Student: A tyrosine sits on one strand of our target, an SDR family NAD(P)-dependent oxidoreductase from Clostridioides difficile, offering both a ring and a hydroxyl.

The target sequence is: MRKVALVVGGGRSLGEYLSKHLAKVGYNVAIADLNEDNAKKVAEEIKTEFGCKSVGYGCNAIDERQVISTVKAIENDFDRIDLLVYNAGVAVSNKLTDFGY

The starting nanobody is: QVQLVESGGGLVQPGGSLRLSCAASGSLFGLSTMGWYRQAPGKQRELVAHIGLYGGTNYADSVKGRFTISRDNAKNTVYLQMNSLKPEDTAVYYCNERSLGVIVNGRVPSDGYDSWGQGTQVTVSS

Modelled complex:
């Protein structure tokens, strides 16, 4: 099955470019952004341009409960996550980089 | 890389129970997911149960309500409790560990990998 990338901050700026690049090289792409509408717009553009699976999610990356809920939703929608990409100027939950679950 | 060692397989009567264990060594320093897959003779390997990055679980429809996956991070061990076993559950069961690749602000603290155990046979007599 295609590998799945989660791009945090993927609805704008560098995150949008990274999301589209990952789609181009063969990933299905989950896009998390504080602005849910932006995440959904980029996901639709990816589906249209590259023909792969992409879904956008609203997520405040500094809110641990939202991060956990979003990751669970992504795993339900895509069945896997293989690559996590952060390119954020905001504080990020240590849970996404913690090895102890 | 990681070494995965499965145990707990065996021969059981229909309706019986088994608990599979998978101990991981040298591997769980990153975000990882773990799962159990099975392969019956002449069939493709299929997902049985998966436990996600934050403990979310998914099950194949054929095992829902009968099997439970769980994880003990302190022991680096994942378990599959299999209840109400049926002849159709007869297969080699494989443990899988998938380490997440991570890119943070241009840095790559984890490259990601897949690891598989050697498998443990579960036979449900009929």
């Amino acid at each position: 099955m295609r590998k799945v990338a989660l791009v945090v901050g993927g609805g704008r700026s560098l995150g949008e470019y990274l999301s589209k690049h990952l789609a181009k090289v063969g990933y299905n792409v989950a896009i998390a952004d504080l602005n849910e509408d932006n995440a959904k717009k980029v996901a639709e553009e990816i589906k249209t341009e590259f023909g792969c699976k992409s879904v956008g999610y609203g997520c405040n990356a500094i809110d641990e409960r939202q991060v956990i809920s979003t990751v669970k939703a992504i795993e339900n929608d895509f069945d896997r996550i293989d690559l996590l990409v952060y390119n954020a100027g905001v504080a990020v939950s240590n849970k996404l980089t913690d090895f102890g679950y | 890389q990681v070494q995965l060692v499965e145990s707990g397989g065996g021969l059981v009567q229909p309706g019986g129970s088994l608990r599979l264990s998978c101990a991981a060594s040298g591997s769980l320093f990153g975000l990882s997911t773990m799962g159990w897959y099975r392969q019956a003779p002449g069939k493709q390997r299929e997902l049985v149960a998966h436990i996600g990055l934050y403990g979310g679980t998914n099950y194949a429809d054929s095992v829902k309500g009968r099997f439970t996956i769980s994880r003990d991070n302190a022991k680096n061990t994942v378990y599959l409790q299999m209840n109400s076993l049926k002849p159709e559950d007869t297969a080699v069961y494989y443990c899988n560990e998938r380490s997440l690749g991570v890119i943070v602000n241009g840095r790559v603290p984890s490259d990601g990998y897949d690891s598989w155990g050697q498998g443990t046979q579960v036979t449900v007599s009929s």

Tutor: Every effect on binding here comes from calculation rather than experiment, as does every structure. Numbering is sequential along each chain, not an antibody scheme.

Student: What does mutating the binder's Val104 to Gln, in CDR3, do?

Tutor: It is predicted to be helpful. The starting nanobody has no reliable placement, whereas Gln104 lies against the target's Tyr86 and hydrogen-bonds to it, which valine's side chain cannot do. This becomes the working design.

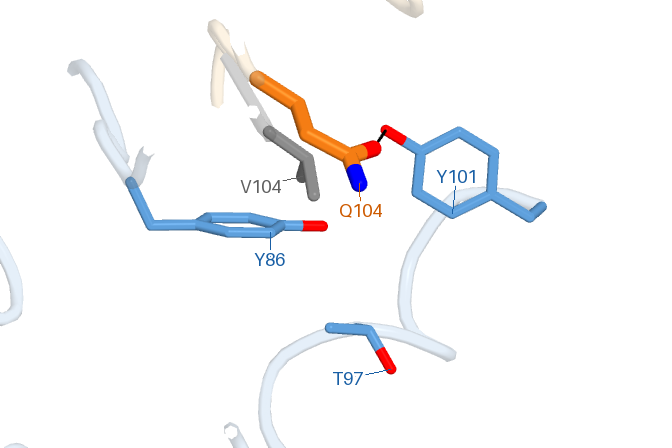
Val104 to Gln near the target's Tyr86, Thr97 and Tyr101, with the old side chain gray, the new one orange and target residues blue. Dashes in these pictures mark polar contacts in a single prediction; only those that persist from model to model count as bonds in the text.

Student: And Gly30 to Ala in CDR1, with Leu100 to Ile in CDR3?

Tutor: The pair is predicted to be harmful, and the placement becomes uncertain. Gly30 only grazes the target, but Leu100 rests along its Ile81 to Leu84. Isoleucine's earlier branching may fit poorly there, though either mutation could be responsible.

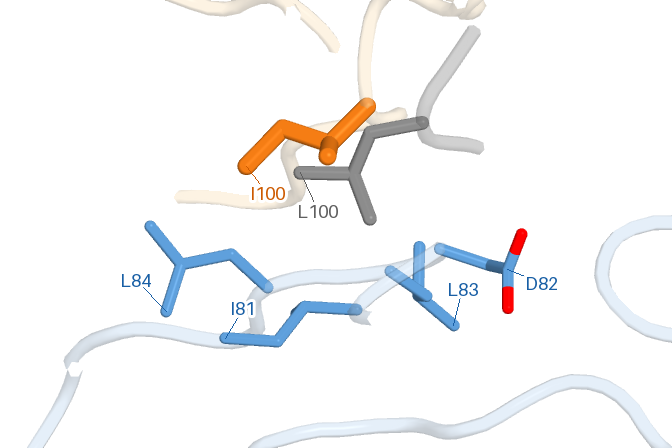
Leu100 to Ile beside the target's Ile81 to Leu84.

Student: What about Arg98 to Lys in CDR3?

Tutor: That is predicted to be harmful, leaving no dependable pose. Arg98 lies against the target's Arg80, despite their like charges, and forms a salt bridge with its Asp82. Lysine keeps the charge, so arginine's flat, branched tip probably matters.

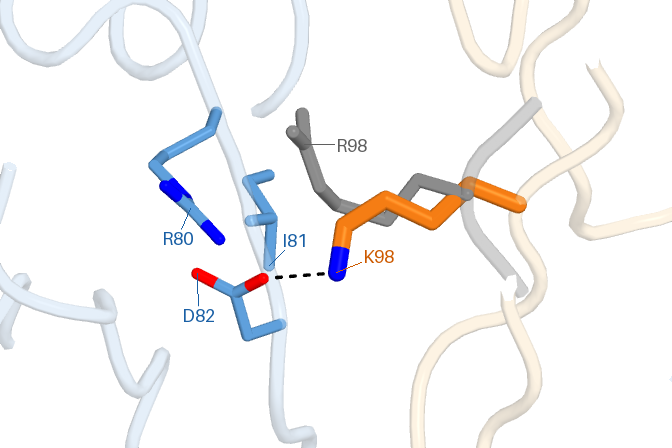
Arg98 to Lys by the target's Arg80, Ile81 and Asp82.

Student: Suppose we combine Tyr54 to Leu in CDR2, Leu100 to Phe and Gly101 to Lys?

Tutor: Together they are predicted to be very harmful, with no trustworthy pose. Tyr54 covers the target's Ile68 and Val71, while Gly101 pairs backbones with its Asp82 and Leu84. Losing the ring or crowding that pairing could hurt, but the causes are inseparable.

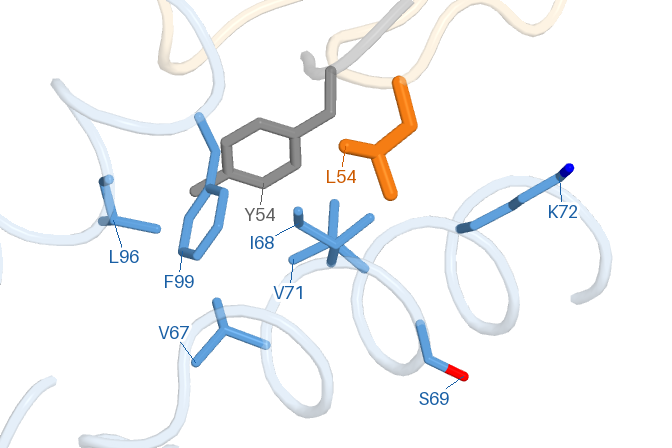
Tyr54 to Leu near the target's Ile68, Val71 and Phe99.

Student: How about Leu31 to Pro in CDR1 and His50 to Tyr in CDR2?

Tutor: This variant is predicted to be helpful and becomes the working design. Proline keeps leucine's contact with the target's Phe99. Where histidine only brushes the target's Glu75 and Asp79, the longer tyrosine meets both, reaches its Arg80 and hydrogen-bonds to Glu75. That suggests a benefit without isolating it.

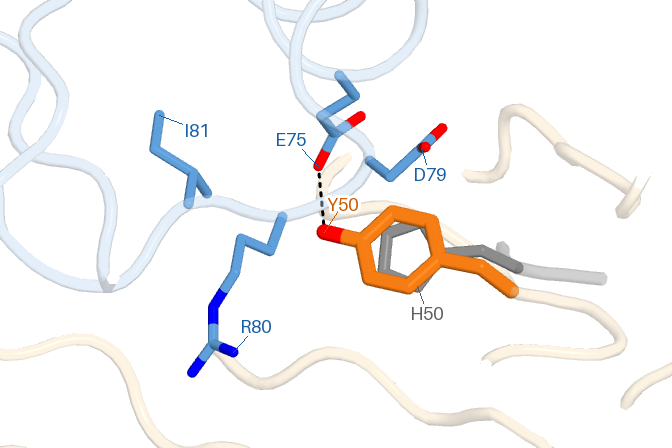
His50 to Tyr beside the target's Glu75, Asp79 and Arg80.

Student: What of Leu53 to Met in CDR2 with Leu100 to Val?

Tutor: The combination is predicted to be strongly harmful. Position 53 loses the target's Val71 and Phe99, and position 100 loses its Leu84 and Phe99. Thinner hydrophobic coverage is a plausible cause.

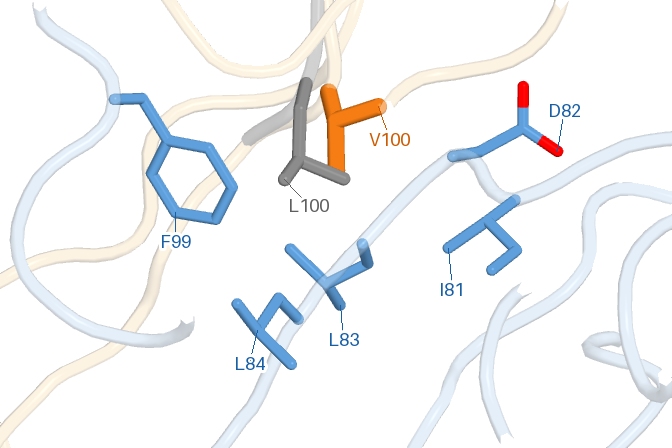
Leu100 to Val against the target's Ile81 to Leu84 and Phe99.

Student: And Leu100 to Val alone?

Tutor: It is predicted to be harmful, though less so, implying that Met53 adds to the pair's cost. The shorter valine keeps the target's Ile81, Leu83 and Phe99 but misses its Asp82 and Leu84.

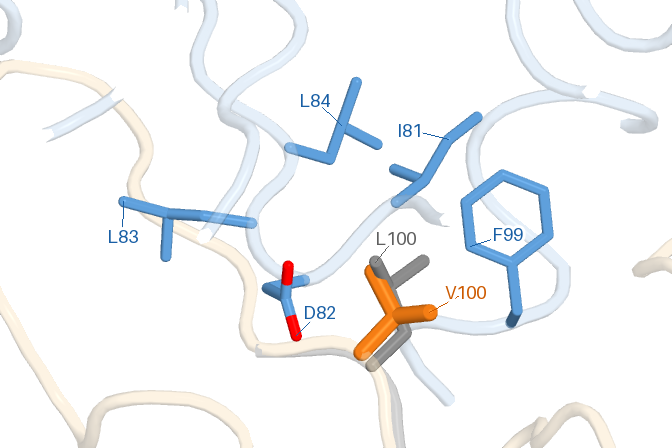
Leu100 to Val with the target's Ile81, Leu83, Leu84 and Phe99.

Student: What if Gly30 goes to Ser and Tyr50 to His?

Tutor: That is predicted to be harmful. Serine finds no lasting partner where glycine grazes the target's Tyr101. Histidine gives up the hydrogen bond and close contact with the target's Glu75, consistent with tyrosine being useful, although serine may contribute.

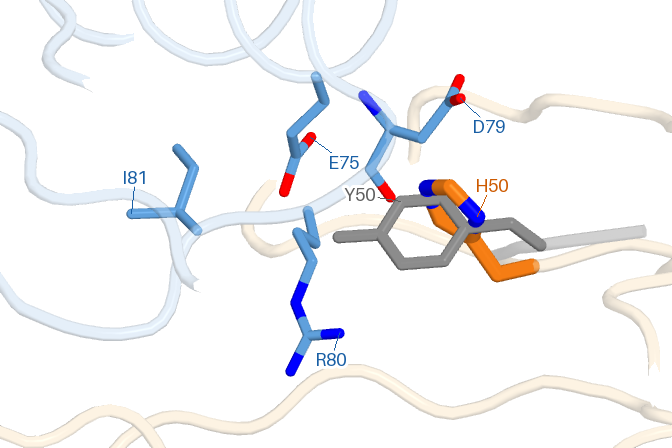
Tyr50 to His near the target's Glu75, Asp79 and Arg80.

Student: How do Phe29 to Pro in CDR1 and Ser99 to Arg in CDR3 fare?

Tutor: They are predicted to be helpful, and both enter the working design. Position 29 loses only a faint touch on the target's Tyr101. Ser99 skims the target's Asp82, whereas the long Arg99 hydrogen-bonds to the backbone of the target's Phe99, a possible source of the gain.

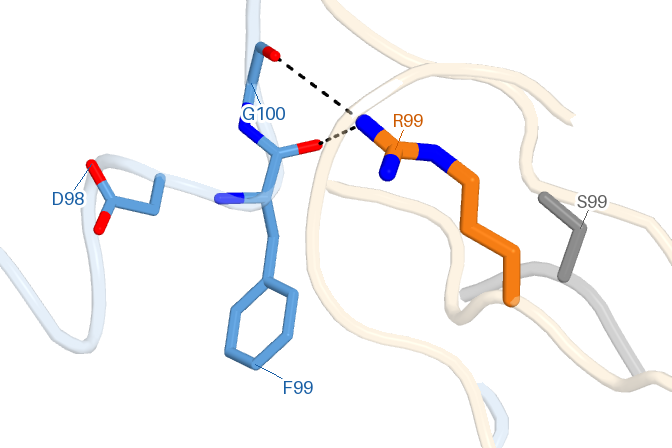
Ser99 to Arg near the target's Asp98, Phe99 and Gly100.

Student: Consider Tyr54 to Lys with Asn105 to Tyr in CDR3.

Tutor: The pair is predicted to be severely harmful. The pose shifts, and lysine abandons the target's Ile68 and Val71. Tyr105 reaches the target's Leu14 and Leu18 but loses asparagine's hydrogen bond to its Ala88 backbone. The new hydrophobic contacts apparently cannot offset the losses.

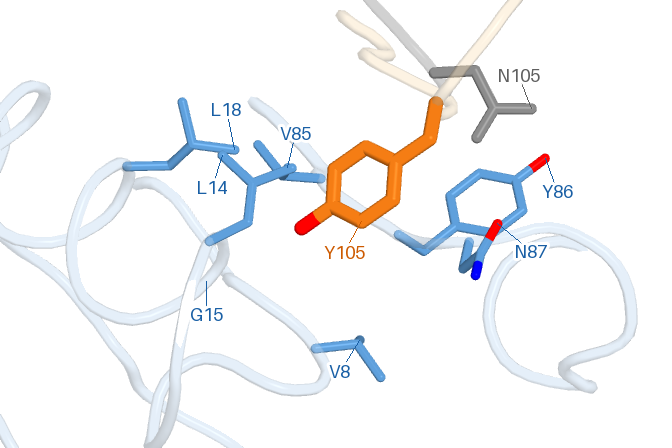
Asn105 to Tyr among the target's Leu14, Leu18, Val85 and Tyr86.

Student: What does Ile103 to Leu in CDR3 do?

Tutor: It is predicted to be harmless, with no clear gain, so isoleucine stays. Leucine loses the target's Leu83 but keeps its Val85 and the backbone hydrogen bonds to its Leu84 and Tyr86. Those bonds may matter more than exact side-chain shape.

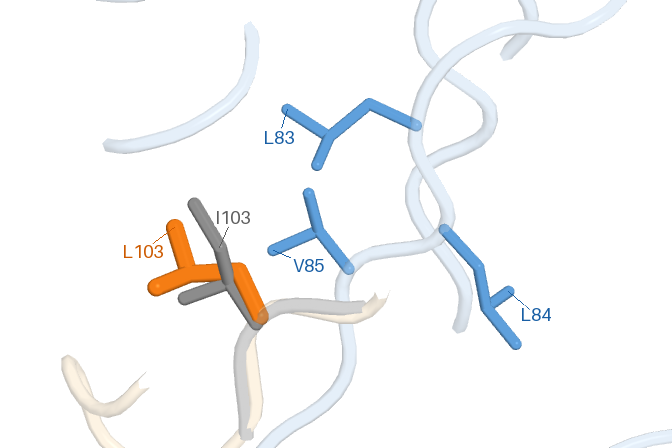
Ile103 to Leu beside the target's Leu83, Leu84 and Val85.

Student: And Arg98 to Asn with Leu100 to Asp?

Tutor: These are predicted to be very harmful. The binder moves, and both new residues engage the target's Lys3, aspartate through a salt bridge. Gone are Arg98's bridge to the target's Asp82 and Leu100's contacts with its Ile81 and Leu84. The new polar bonds seem a poor exchange.

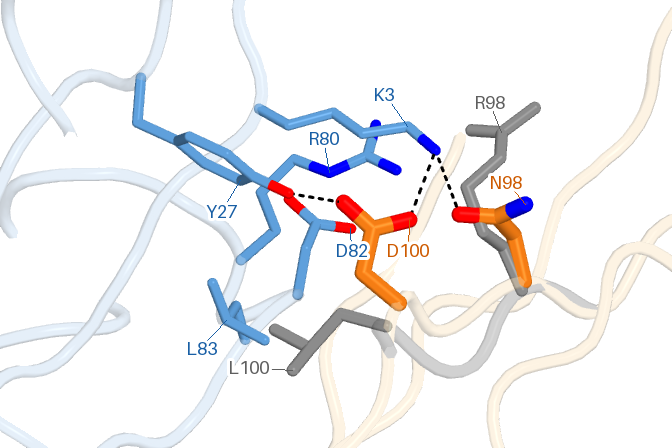
Leu100 to Asp and Arg98 to Asn near the target's Lys3, Tyr27 and Asp82, with the old binder laid onto the new pose.

Student: What about Gly56 to Asp in CDR2, Leu100 to Val, and Pro109 to Thr in CDR3?

Tutor: The trio is predicted to be helpful and is carried into the working design. Aspartate turns glycine's glancing contact with the target's Lys72 into a salt bridge. Val100 meets the target's Ile81, Leu83 and Leu84, leaving its Asp82 and Phe99, while Thr109 drops proline's contact with its Tyr101. Since valine alone is unfavorable in an earlier background, the bridge is a tempting but unproven explanation.

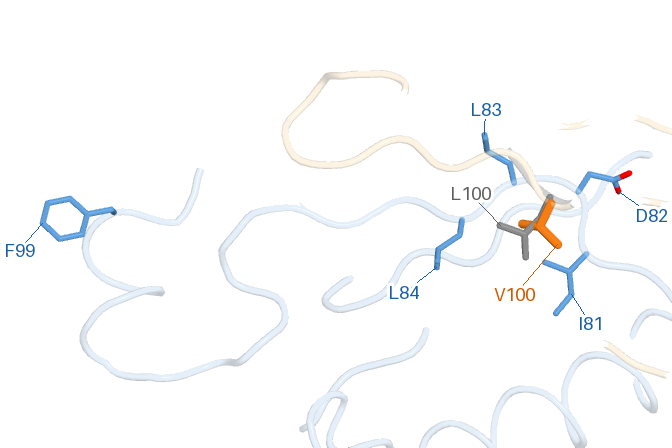
Leu100 to Val alongside the target's Ile81 to Leu84 and Phe99.

Student: Suppose Arg99 goes to Tyr and Ile103 to Leu?

Tutor: That is predicted to be highly harmful, and the pose becomes unreliable. Leu103 is tolerated alone in an earlier design, so suspicion falls on Tyr99. Yet Arg99 now only skims the target's Asp82, so its contacts offer little explanation.

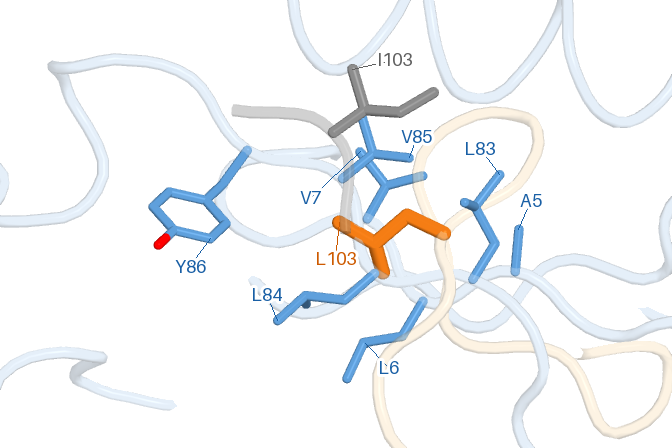
Ile103 to Leu near the target's Leu83 to Tyr86, with the variant laid onto the earlier design's pose.

Student: And Leu53 to Met by itself?

Tutor: It is predicted to be harmful. Methionine keeps the backbone hydrogen bond to the target's Glu75 but trades its Ile81 for Val71, and the binder's Asp56 loses its salt bridge. Branched leucine may seat this loop better.

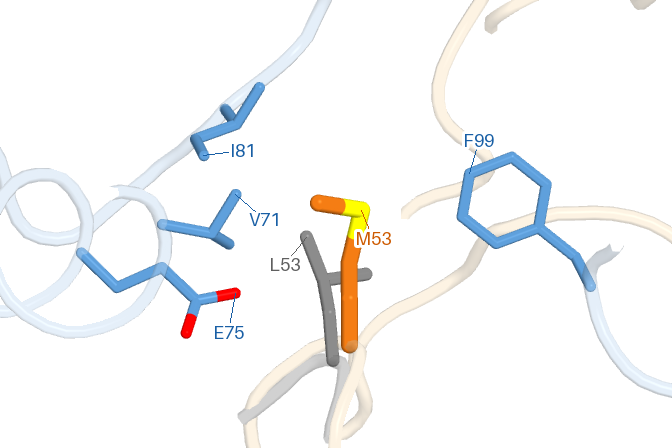
Leu53 to Met among the target's Val71, Glu75, Ile81 and Phe99.

Student: How about Gly52 to Pro and Asn58 to Gly in CDR2, plus Asp114 to Glu in CDR3?

Tutor: This set is predicted to be harmful. Position 52 still grazes the target's Glu75, and position 58 loses a faint touch on its Asn76. Glu114 keeps the charge but loses aspartate's salt bridge to the target's Arg80. The binder's Tyr50 also leaves Glu75 as CDR2 contacts rearrange, so blame cannot be assigned.

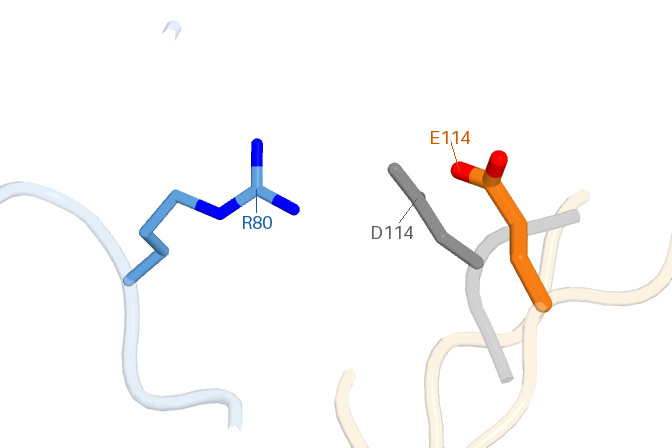
Asp114 to Glu near the target's Arg80.

Student: What does Arg98 to Leu do?

Tutor: On its own it is predicted to be severely harmful. Leucine cannot form a salt bridge with the target's Asp82, and the pose shifts, placing it by the target's Asn87 and Ala88. The binder's Tyr50, Leu53 and Val100 lose contacts too, suggesting that arginine anchors the arrangement.

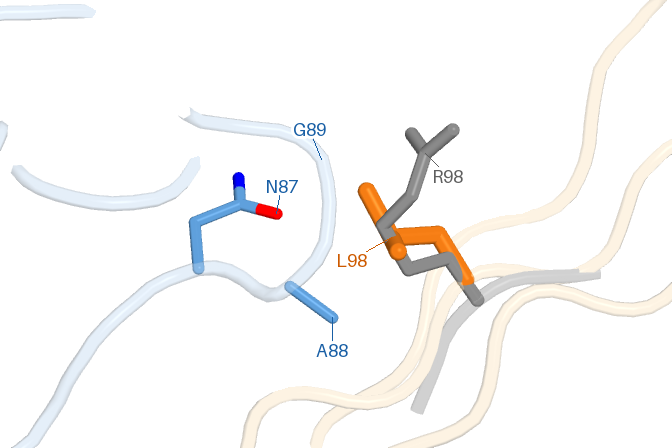
Arg98 to Leu near the target's Asn87, Ala88 and Gly89, with the old binder laid onto the new pose.

Student: Which design is best overall?

Tutor: The one carrying Pro29, Pro31, Tyr50, Asp56, Arg99, Val100, Gln104 and Thr109. It is predicted to bind far better than the start, with a confidently modelled interface.

Its sequence is: QVQLVESGGGLVQPGGSLRLSCAASGSLPGPSTMGWYRQAPGKQRELVAYIGLYGDTNYADSVKGRFTISRDNAKNTVYLQMNSLKPEDTAVYYCNERRVGVIQNGRVTSDGYDSWGQGTQVTVSS

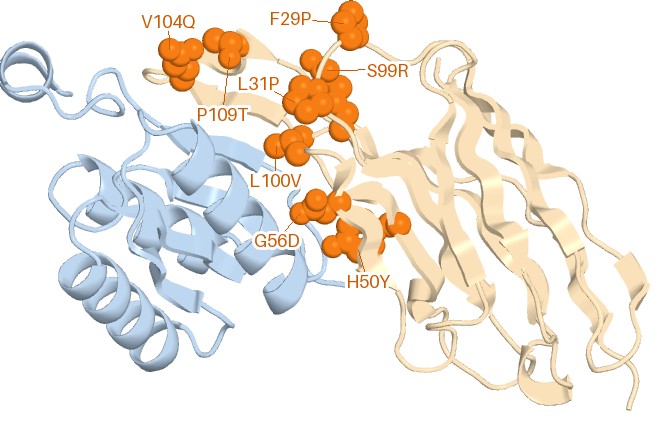
The whole final complex, with the target pale blue, the binder pale orange and side chains that differ from the start as orange spheres.

Student: So what does this target want?

Tutor: The predictions favor a CDR3 that pairs backbones with the target's Asp82, Leu84 and Tyr86 through the binder's Gly101, Ile103 and Asn105. That stretch is best served by an aliphatic residue at 100, leucine or valine depending on context, and a hydrogen-bonding glutamine at 104. The binder's Arg98 and Asp114 complement the target's Asp82 and Arg80.

Along the target's helix, the favored binder residues are Tyr54 over Ile68 and Val71, Asp56 opposite Lys72, and Tyr50 and Leu53 by Glu75, with Leu53 also covering Ile81.

The predictions argue against replacing the binder's Arg98, even with lysine, or putting methionine at 53. Less certainly, since these mutations come in combinations, they discourage removing the ring at 54, placing charge at 100 or 101, and adding aromatic bulk at 99, 100 or 105.